# Mutating a minibinder against a Rothia metallo-beta-lactamase domain-containing protein

Target sequence: MKMTKYTHSCIRLENEGRTLVLDPGNFAAEGEHATALEDADYLFVTHAHPDHFDGPSVLPLIAERAESQTPLKIWAPETVAQVIKEAVPAAEVTVVSSDSEFSIPGFEVKTYGGQHALIHPLIQTIANVGYLINGAVYHPGDSLVVPHRVRANTVLVPIHAPWSKVQEVIDFVIATGAQRVVPIHNGMINANGTGIIEGLVTNFGAKYGTELKHLNPGESIEVEA

Starting binder, 63 residues: MRVEGKTREEFLREAEEALRELAENGTEPDALRLLVVLYLGYRDGVISLEDMKRLHDELWLPF

This is the structural model for those sequences.
Amino acid sequence: MKMTKYTHSCIRLENEGRTLVLDPGNFAAEGEHATALEDADYLFVTHAHPDHFDGPSVLPLIAERAESQTPLKIWAPETVAQVIKEAVPAAEVTVVSSDSEFSIPGFEVKTYGGQHALIHPLIQTIANVGYLINGAVYHPGDSLVVPHRVRANTVLVPIHAPWSKVQEVIDFVIATGAQRVVPIHNGMINANGTGIIEGLVTNFGAKYGTELKHLNPGESIEVEA
Amino acid sequence: MRVEGKTREEFLREAEEALRELAENGTEPDALRLLVVLYLGYRDGVISLEDMKRLHDELWLPF
Repeated sequence: MKMTKYTHSCIRLENEGRTLVLDPGNFAAEGEHATALEDADYLFVTHAHPDHFDGPSVLPLIAERAESQTPLKIWAPETVAQVIKEAVPAAEVTVVSSDSEFSIPGFEVKTYGGQHALIHPLIQTIANVGYLINGAVYHPGDSLVVPHRVRANTVLVPIHAPWSKVQEVIDFVIATGAQRVVPIHNGMINANGTGIIEGLVTNFGAKYGTELKHLNPGESIEVEA
Repeated sequence: MRVEGKTREEFLREAEEALRELAENGTEPDALRLLVVLYLGYRDGVISLEDMKRLHDELWLPF
């Protein structure tokens, strides 16, 4: 399975001639969504925040594909799914929740989580779905909750956010026990912040047999299922 | 708020009023409903892509 990282939390997965894209957010460079979603069969969204679902840029692409011979098939939490259905009634959208599983051509999917990480008690927590793809790649969305009873080969790690401490990031990496972690949710920090946080995750992850692999937007790795 | 029959200026004024109300008492469902209206305004040619992106960036949603 080929995994390509895009800006922030956007990921493209290609397996058995099928393409899945997760979380095309609003930190993307101009034209990035068109590239990331090129010939994609499926779109998964973890939650409603703009840095994971860029409505203005993505809804026109969904509408275009809905009128084509190759419609984009979409899985999202209820609130995002409703937005897509209301904006583009012809779109193929399936509501997904945590603690589910399903199979689609090229991908076996299990879901986890259920809530966005706590930002502040005065800010209502929203739904968040984590996606385990082919038992091999875990995309947590905006959560540091470890998927129970599963050891993914590659875990995507939100390395920086207003809702996290680096301690929580490190403990998530250790507790997942993955062979490899790939930083995501990195669209709000500069090279200095990236260097410090990834340095800490690398050093502590290595003590537990975990490798950090940094991917710049458009860079790819092979992930064995 | 409705898209049909509005000028760009009328649409933008109503959208900015809705954004102020969201900033005070808004919820995720309220913000997402406004996103749908902004998209429909763009689709129907009432506002530009730039208008939609600017107003969307003003929606209250933490990172």

The site combines a helical, largely nonpolar surface of the target (G55, P56, L59, P60, V83, A87) with neighboring loops that carry A48, H49, P50 and I126. The starting binder meets it through E28, L32, L35, V36, Y39 and Y42 on helix 2, and M52 and H56 on helix 3.

All structures here are predicted, and every binding outcome is computed from them rather than measured. Each round mutates the template, meaning the best design so far, and is compared with it.

## 1. L22V, P29E, L40F

Binder L22 and P29 make no steady contact with the target, while L40 grazes target A87. The triple variant is predicted to bind more strongly and becomes the template.

F40 packs against A87, whereas V22 and E29 stay out of the interface. Elsewhere, binder L35 gains target L59, P62 gains target F27, and the F63 backbone hydrogen-bonds to target H185. The larger ring may cover A87 better, and removing a proline may steady helix 2, but neither effect is isolated.

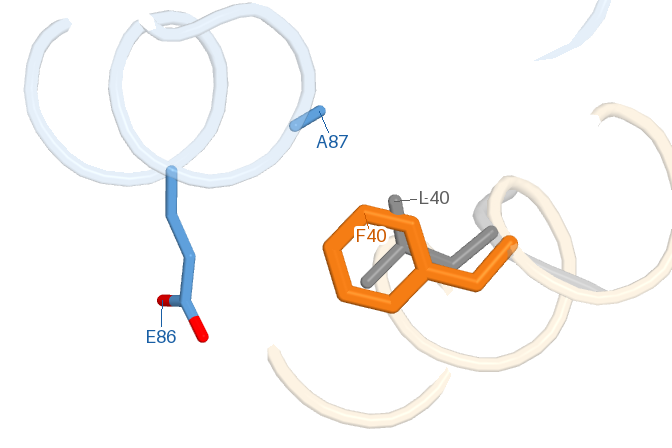
L40F near target E86 and A87, with the old side chain gray, the new one orange and target residues blue. Throughout, dashed lines are the polar contacts of just the one model drawn; only those that persist from model to model count as bonds in the text.

## 2. Y39E, F40Y, D57I

Binder Y39 lies against target L59, P60, A87 and V88, F40 against A87, and D57 hydrogen-bonds to target N26. The predicted result is much worse, and the template stands.

The variant has no reliable docked position. A carboxylate in a nonpolar patch is a plausible cause, although the added hydroxyl at 40 and the loss of D57's hydrogen-bonding group could contribute.

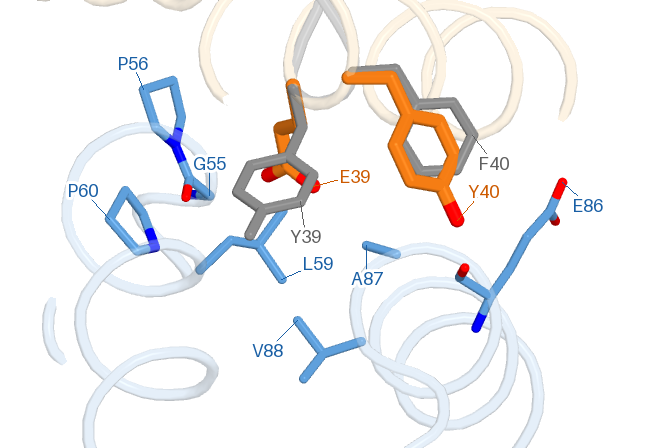
Y39E and F40Y, overlaid on the template's pose, near target L59, P60, A87 and V88.

## 3. L35V

Binder L35 rests on target G55, P56 and L59. Applied to the template, L35V strongly disfavors predicted binding and is dropped.

V35 only brushes L59. Binder Y39 also loses target V88, and K53 loses a hydrogen bond to target S57. Glycine offers no side chain, so the binder probably needs leucine's reach to fill this space; valine is shorter and also less suited to a helix.

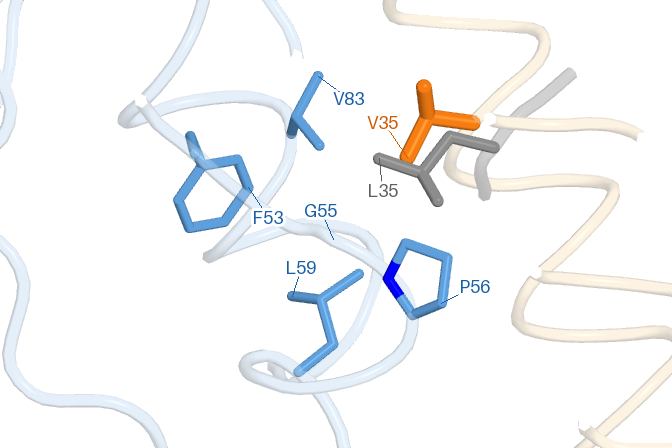
L35V beside target G55, P56 and L59.

## 4. L49M

Binder L49, on helix 3, makes marginal contact with target P56. Methionine here is predicted to help binding, and the mutation is carried forward.

M49 packs against both P56 and P60 of the target. Its longer, flexible chain seems to settle across the two proline rings. The gain comes despite the loss of the binder tail's contacts with target F27 and H185.

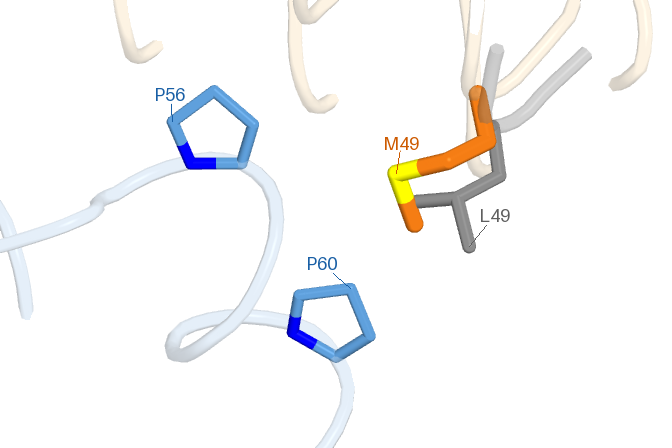
L49M beside target P56 and P60.

## 5. F63P

The binder's terminal F63 lightly touches target H49, I119 and P162. Once F63P is made, the modelled interaction is about as strong as before, and the template is unchanged.

P63 packs against P162. The loosely placed phenyl ring apparently contributes little that proline cannot replace in this template.

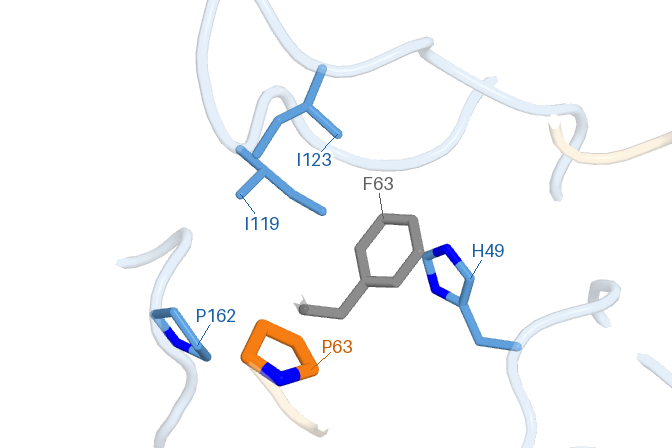
F63P near target H49, I119, I123 and P162.

## 6. Y39L

Binder Y39 spans target L59, P60, A87 and V88. The Y39L variant is expected to bind far less strongly and is discarded.

No dependable complex is predicted. Leucine preserves nonpolar character, so hydrophobicity alone appears insufficient: the patch seems to need the length and broad face of the aromatic ring.

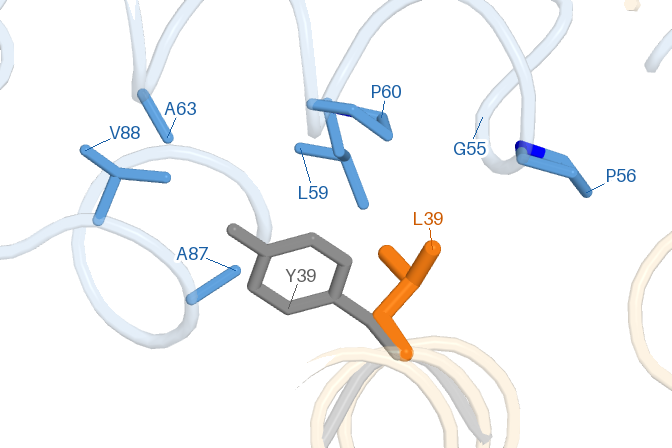
Y39L, overlaid on the template's pose, among target L59, P60, A87 and V88.

## 7. M49W, D51E, L61P

Binder M49 covers target P56 and P60, while binder D51 and L61 have no consistent target contact. The predicted outcome is, in a word, better, and this variant becomes the template.

W49 hydrogen-bonds to the backbone of target P56, P61 skims target P50, and E51 remains outside the interface. Binder W60 now packs on target A48. Binder K53 trades its hydrogen bond with target S57 for a salt bridge to target D54, although binder D57 also comes near that like charge. Proline may stiffen the tail in a useful conformation, but this round cannot apportion the credit.

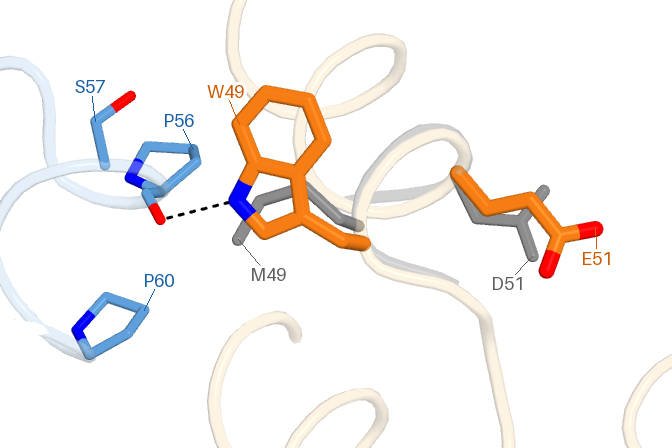
M49W and D51E, with target P56, S57 and P60.

## 8. E28A, R43S, P61S

Binder E28 packs against target A48, T79 and I126, hydrogen-bonds to T79 and makes a backbone hydrogen bond with target Q124. Binder R43 and P61 only graze target A87 and P50, respectively. Together, the mutations strongly disfavor predicted binding and are not kept.

The variant cannot be placed with confidence. Alanine lacks both the reach and the polar tip of E28, making that change the leading suspect, though serine at 61 may also loosen the tail.

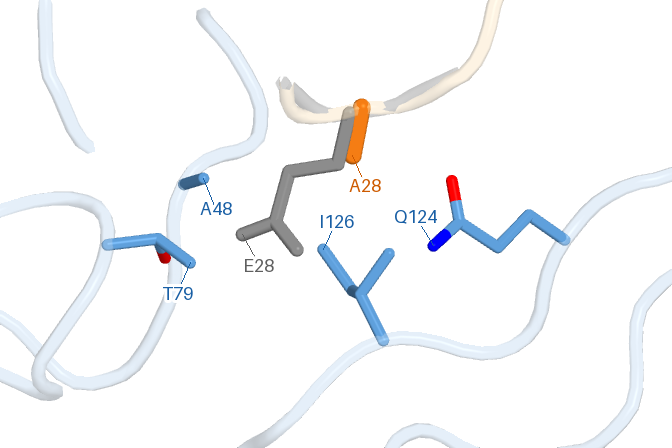
E28A, overlaid on the template's pose, near target A48, T79, Q124 and I126.

## 9. E28S, H56I, D57Q

Binder E28 sits among target A48, T79, Q124 and I126, and H56 lies against target P50 and P56. Binder D57 hydrogen-bonds to target N26, close to the like-charged target D54. This combination is expected to hurt binding severely, so the template remains.

Again, no trustworthy pose emerges. Serine is polar but probably too short to replace glutamate, and isoleucine lacks histidine's flat ring. Any relief of repulsion by D57Q is hidden among these changes.

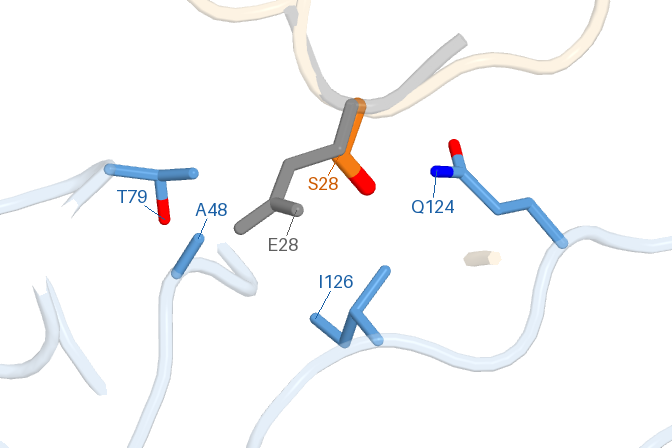
E28S, overlaid on the template's pose, near target A48, T79, Q124 and I126.

## 10. F63P

In the current template, binder F63 packs against target H49, I119 and I123, with backbone hydrogen bonds to target D51, W163 and H185. Once proline replaces it, the predicted interaction is weakened, and F63 is retained.

P63 keeps H49 and I119 but loses I123 and all three hydrogen bonds. The same mutation is neutral in round 5, where the terminus is loosely held. A well-seated residue presumably has more to lose.

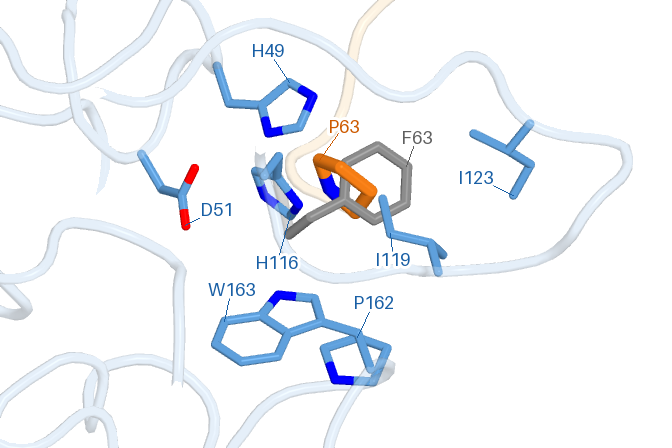
F63P among target H49, D51, I119, I123 and W163.

## 11. L35A, F40N, K53M

Binder L35 contacts target G55 and L59, F40 contacts target A87, and K53 packs on target P56 while pairing with target D54. The variant is predicted to bind much less strongly and is set aside.

Its position on the target is unresolved. Shortening L35 is already costly in round 3, so alanine may suffice to explain the result. The loss of an aromatic ring and a positive charge cannot be assessed separately.

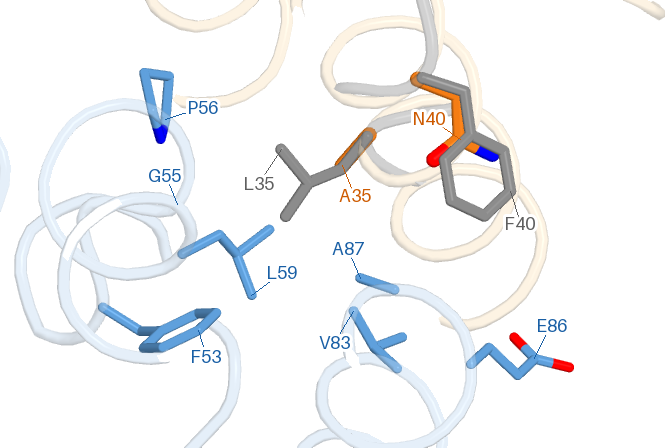
L35A and F40N, overlaid on the template's pose, near target G55, L59 and A87.

## 12. W49M

Binder W49 donates a hydrogen bond to the backbone of target P56. The prediction for restoring methionine is, in a word, neutral, and the template keeps W49.

M49 packs on target P60. Binder K53 switches from target D54 back to S57, and the close approach of binder D57 to D54 disappears. These exchanges may roughly cancel. The gain in round 7 therefore seems to rest on D51E, L61P or both, rather than on tryptophan.

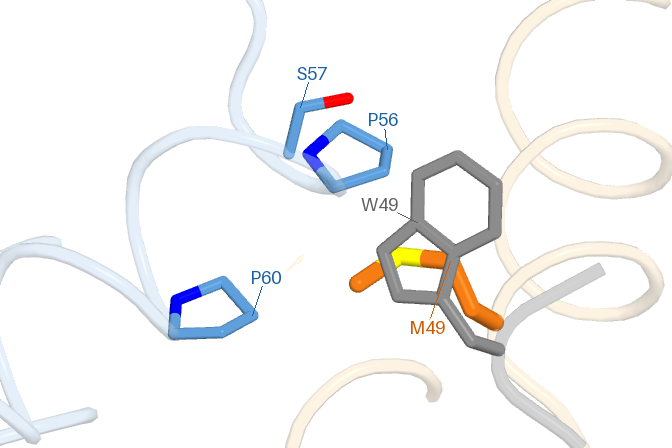
W49M beside target P56, S57 and P60.

## 13. Y39S

Binder Y39 still bridges target L59, P60, A87 and V88. Applied to the template, Y39S sharply disfavors modelled binding and is dropped.

No convincing binding mode is found. Serine retains a hydroxyl but none of the ring. Together with Y39L, this suggests that the bulk and shape of tyrosine matter most.

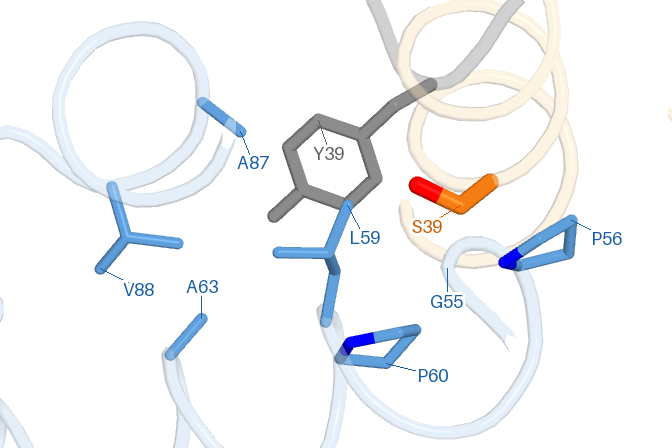
Y39S among target L59, P60, A87 and V88.

## 14. F40L, P61K, F63L

Binder F40 covers target A87, P61 brushes target P50, and F63 is seated against target H49, I119 and I123. These mutations are predicted to hurt binding greatly, and none is adopted.

L40 scarcely reaches A87, and neither K61 nor L63 holds a steady contact. Binder E28 gains a hydrogen bond to target H49 but loses target A48 and T79. Release of the tail and a shift of helix 2 may both contribute.

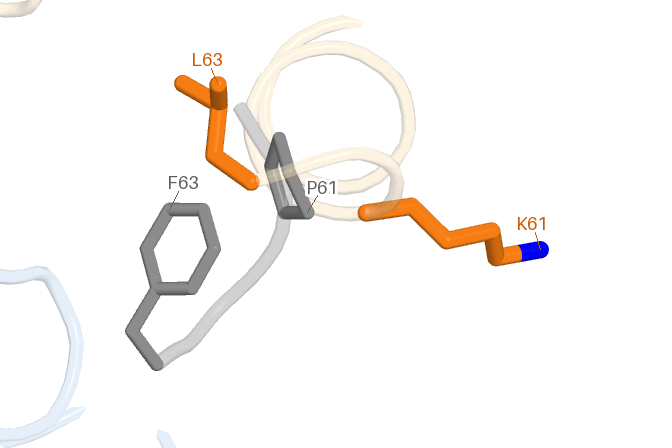
F63L and P61K, with the template overlaid on the new pose and no target residue close enough to draw.

## 15. R2S

Binder R2 lies in the N-terminal loop, without steady target contact. Once R2S is made, the predicted interaction is essentially preserved, and the template is unchanged.

S2 also makes no lasting contact, consistent with a position that has little role in recognition.

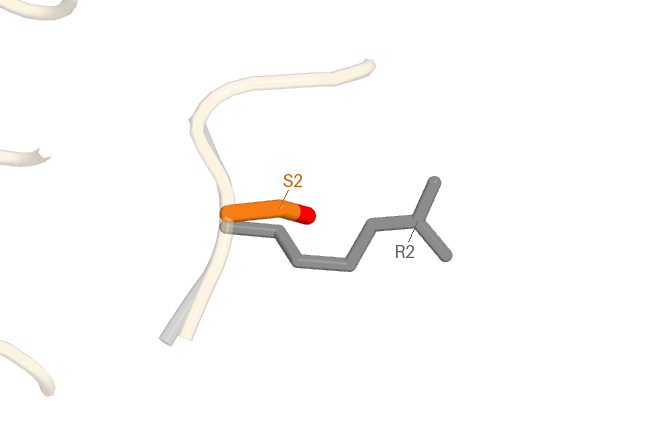
R2S, with no target residue close enough to draw.

## The resulting design and what the target favors

The best design is that of round 7, carrying L22V, P29E, L40F, L49W, D51E and L61P. Its modelled interface is confident, and it is predicted to bind far better than the starting binder.

Final binder: MRVEGKTREEFLREAEEALREVAENGTEEDALRLLVVLYFGYRDGVISWEEMKRLHDELWPPF

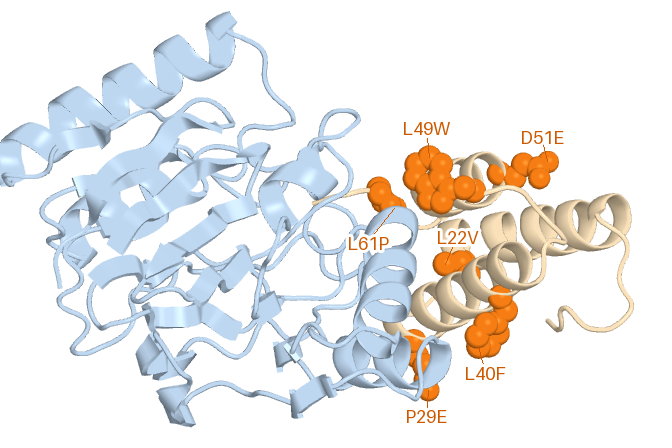
The final complex, with the target pale blue, the binder pale orange and side chains that differ from the start as orange spheres.

The predictions favor a binder whose helix 2 fills the target's nonpolar surface: tyrosine at 39 over target L59, P60, A87 and V88, and leucine at 35 over target G55 and L59. Smaller side chains at either position are strongly disfavored. Glutamate at 28, reaching target T79, and phenylalanine at 40, covering target A87, also appear useful, though both are tested only in combinations. Binder L32, V36, Y42 and M52 add packing but are never varied.

On helix 3, the predictions favor a long side chain at 49, either methionine or tryptophan, beside target P56 and P60. Binder K53, H56 and D57 contact the target, but their individual value is unresolved. In the tail, the favored arrangement has proline at 61, with W60, P62 and F63 lying against the target's loops. Once F63 is seated there, replacing it is best avoided.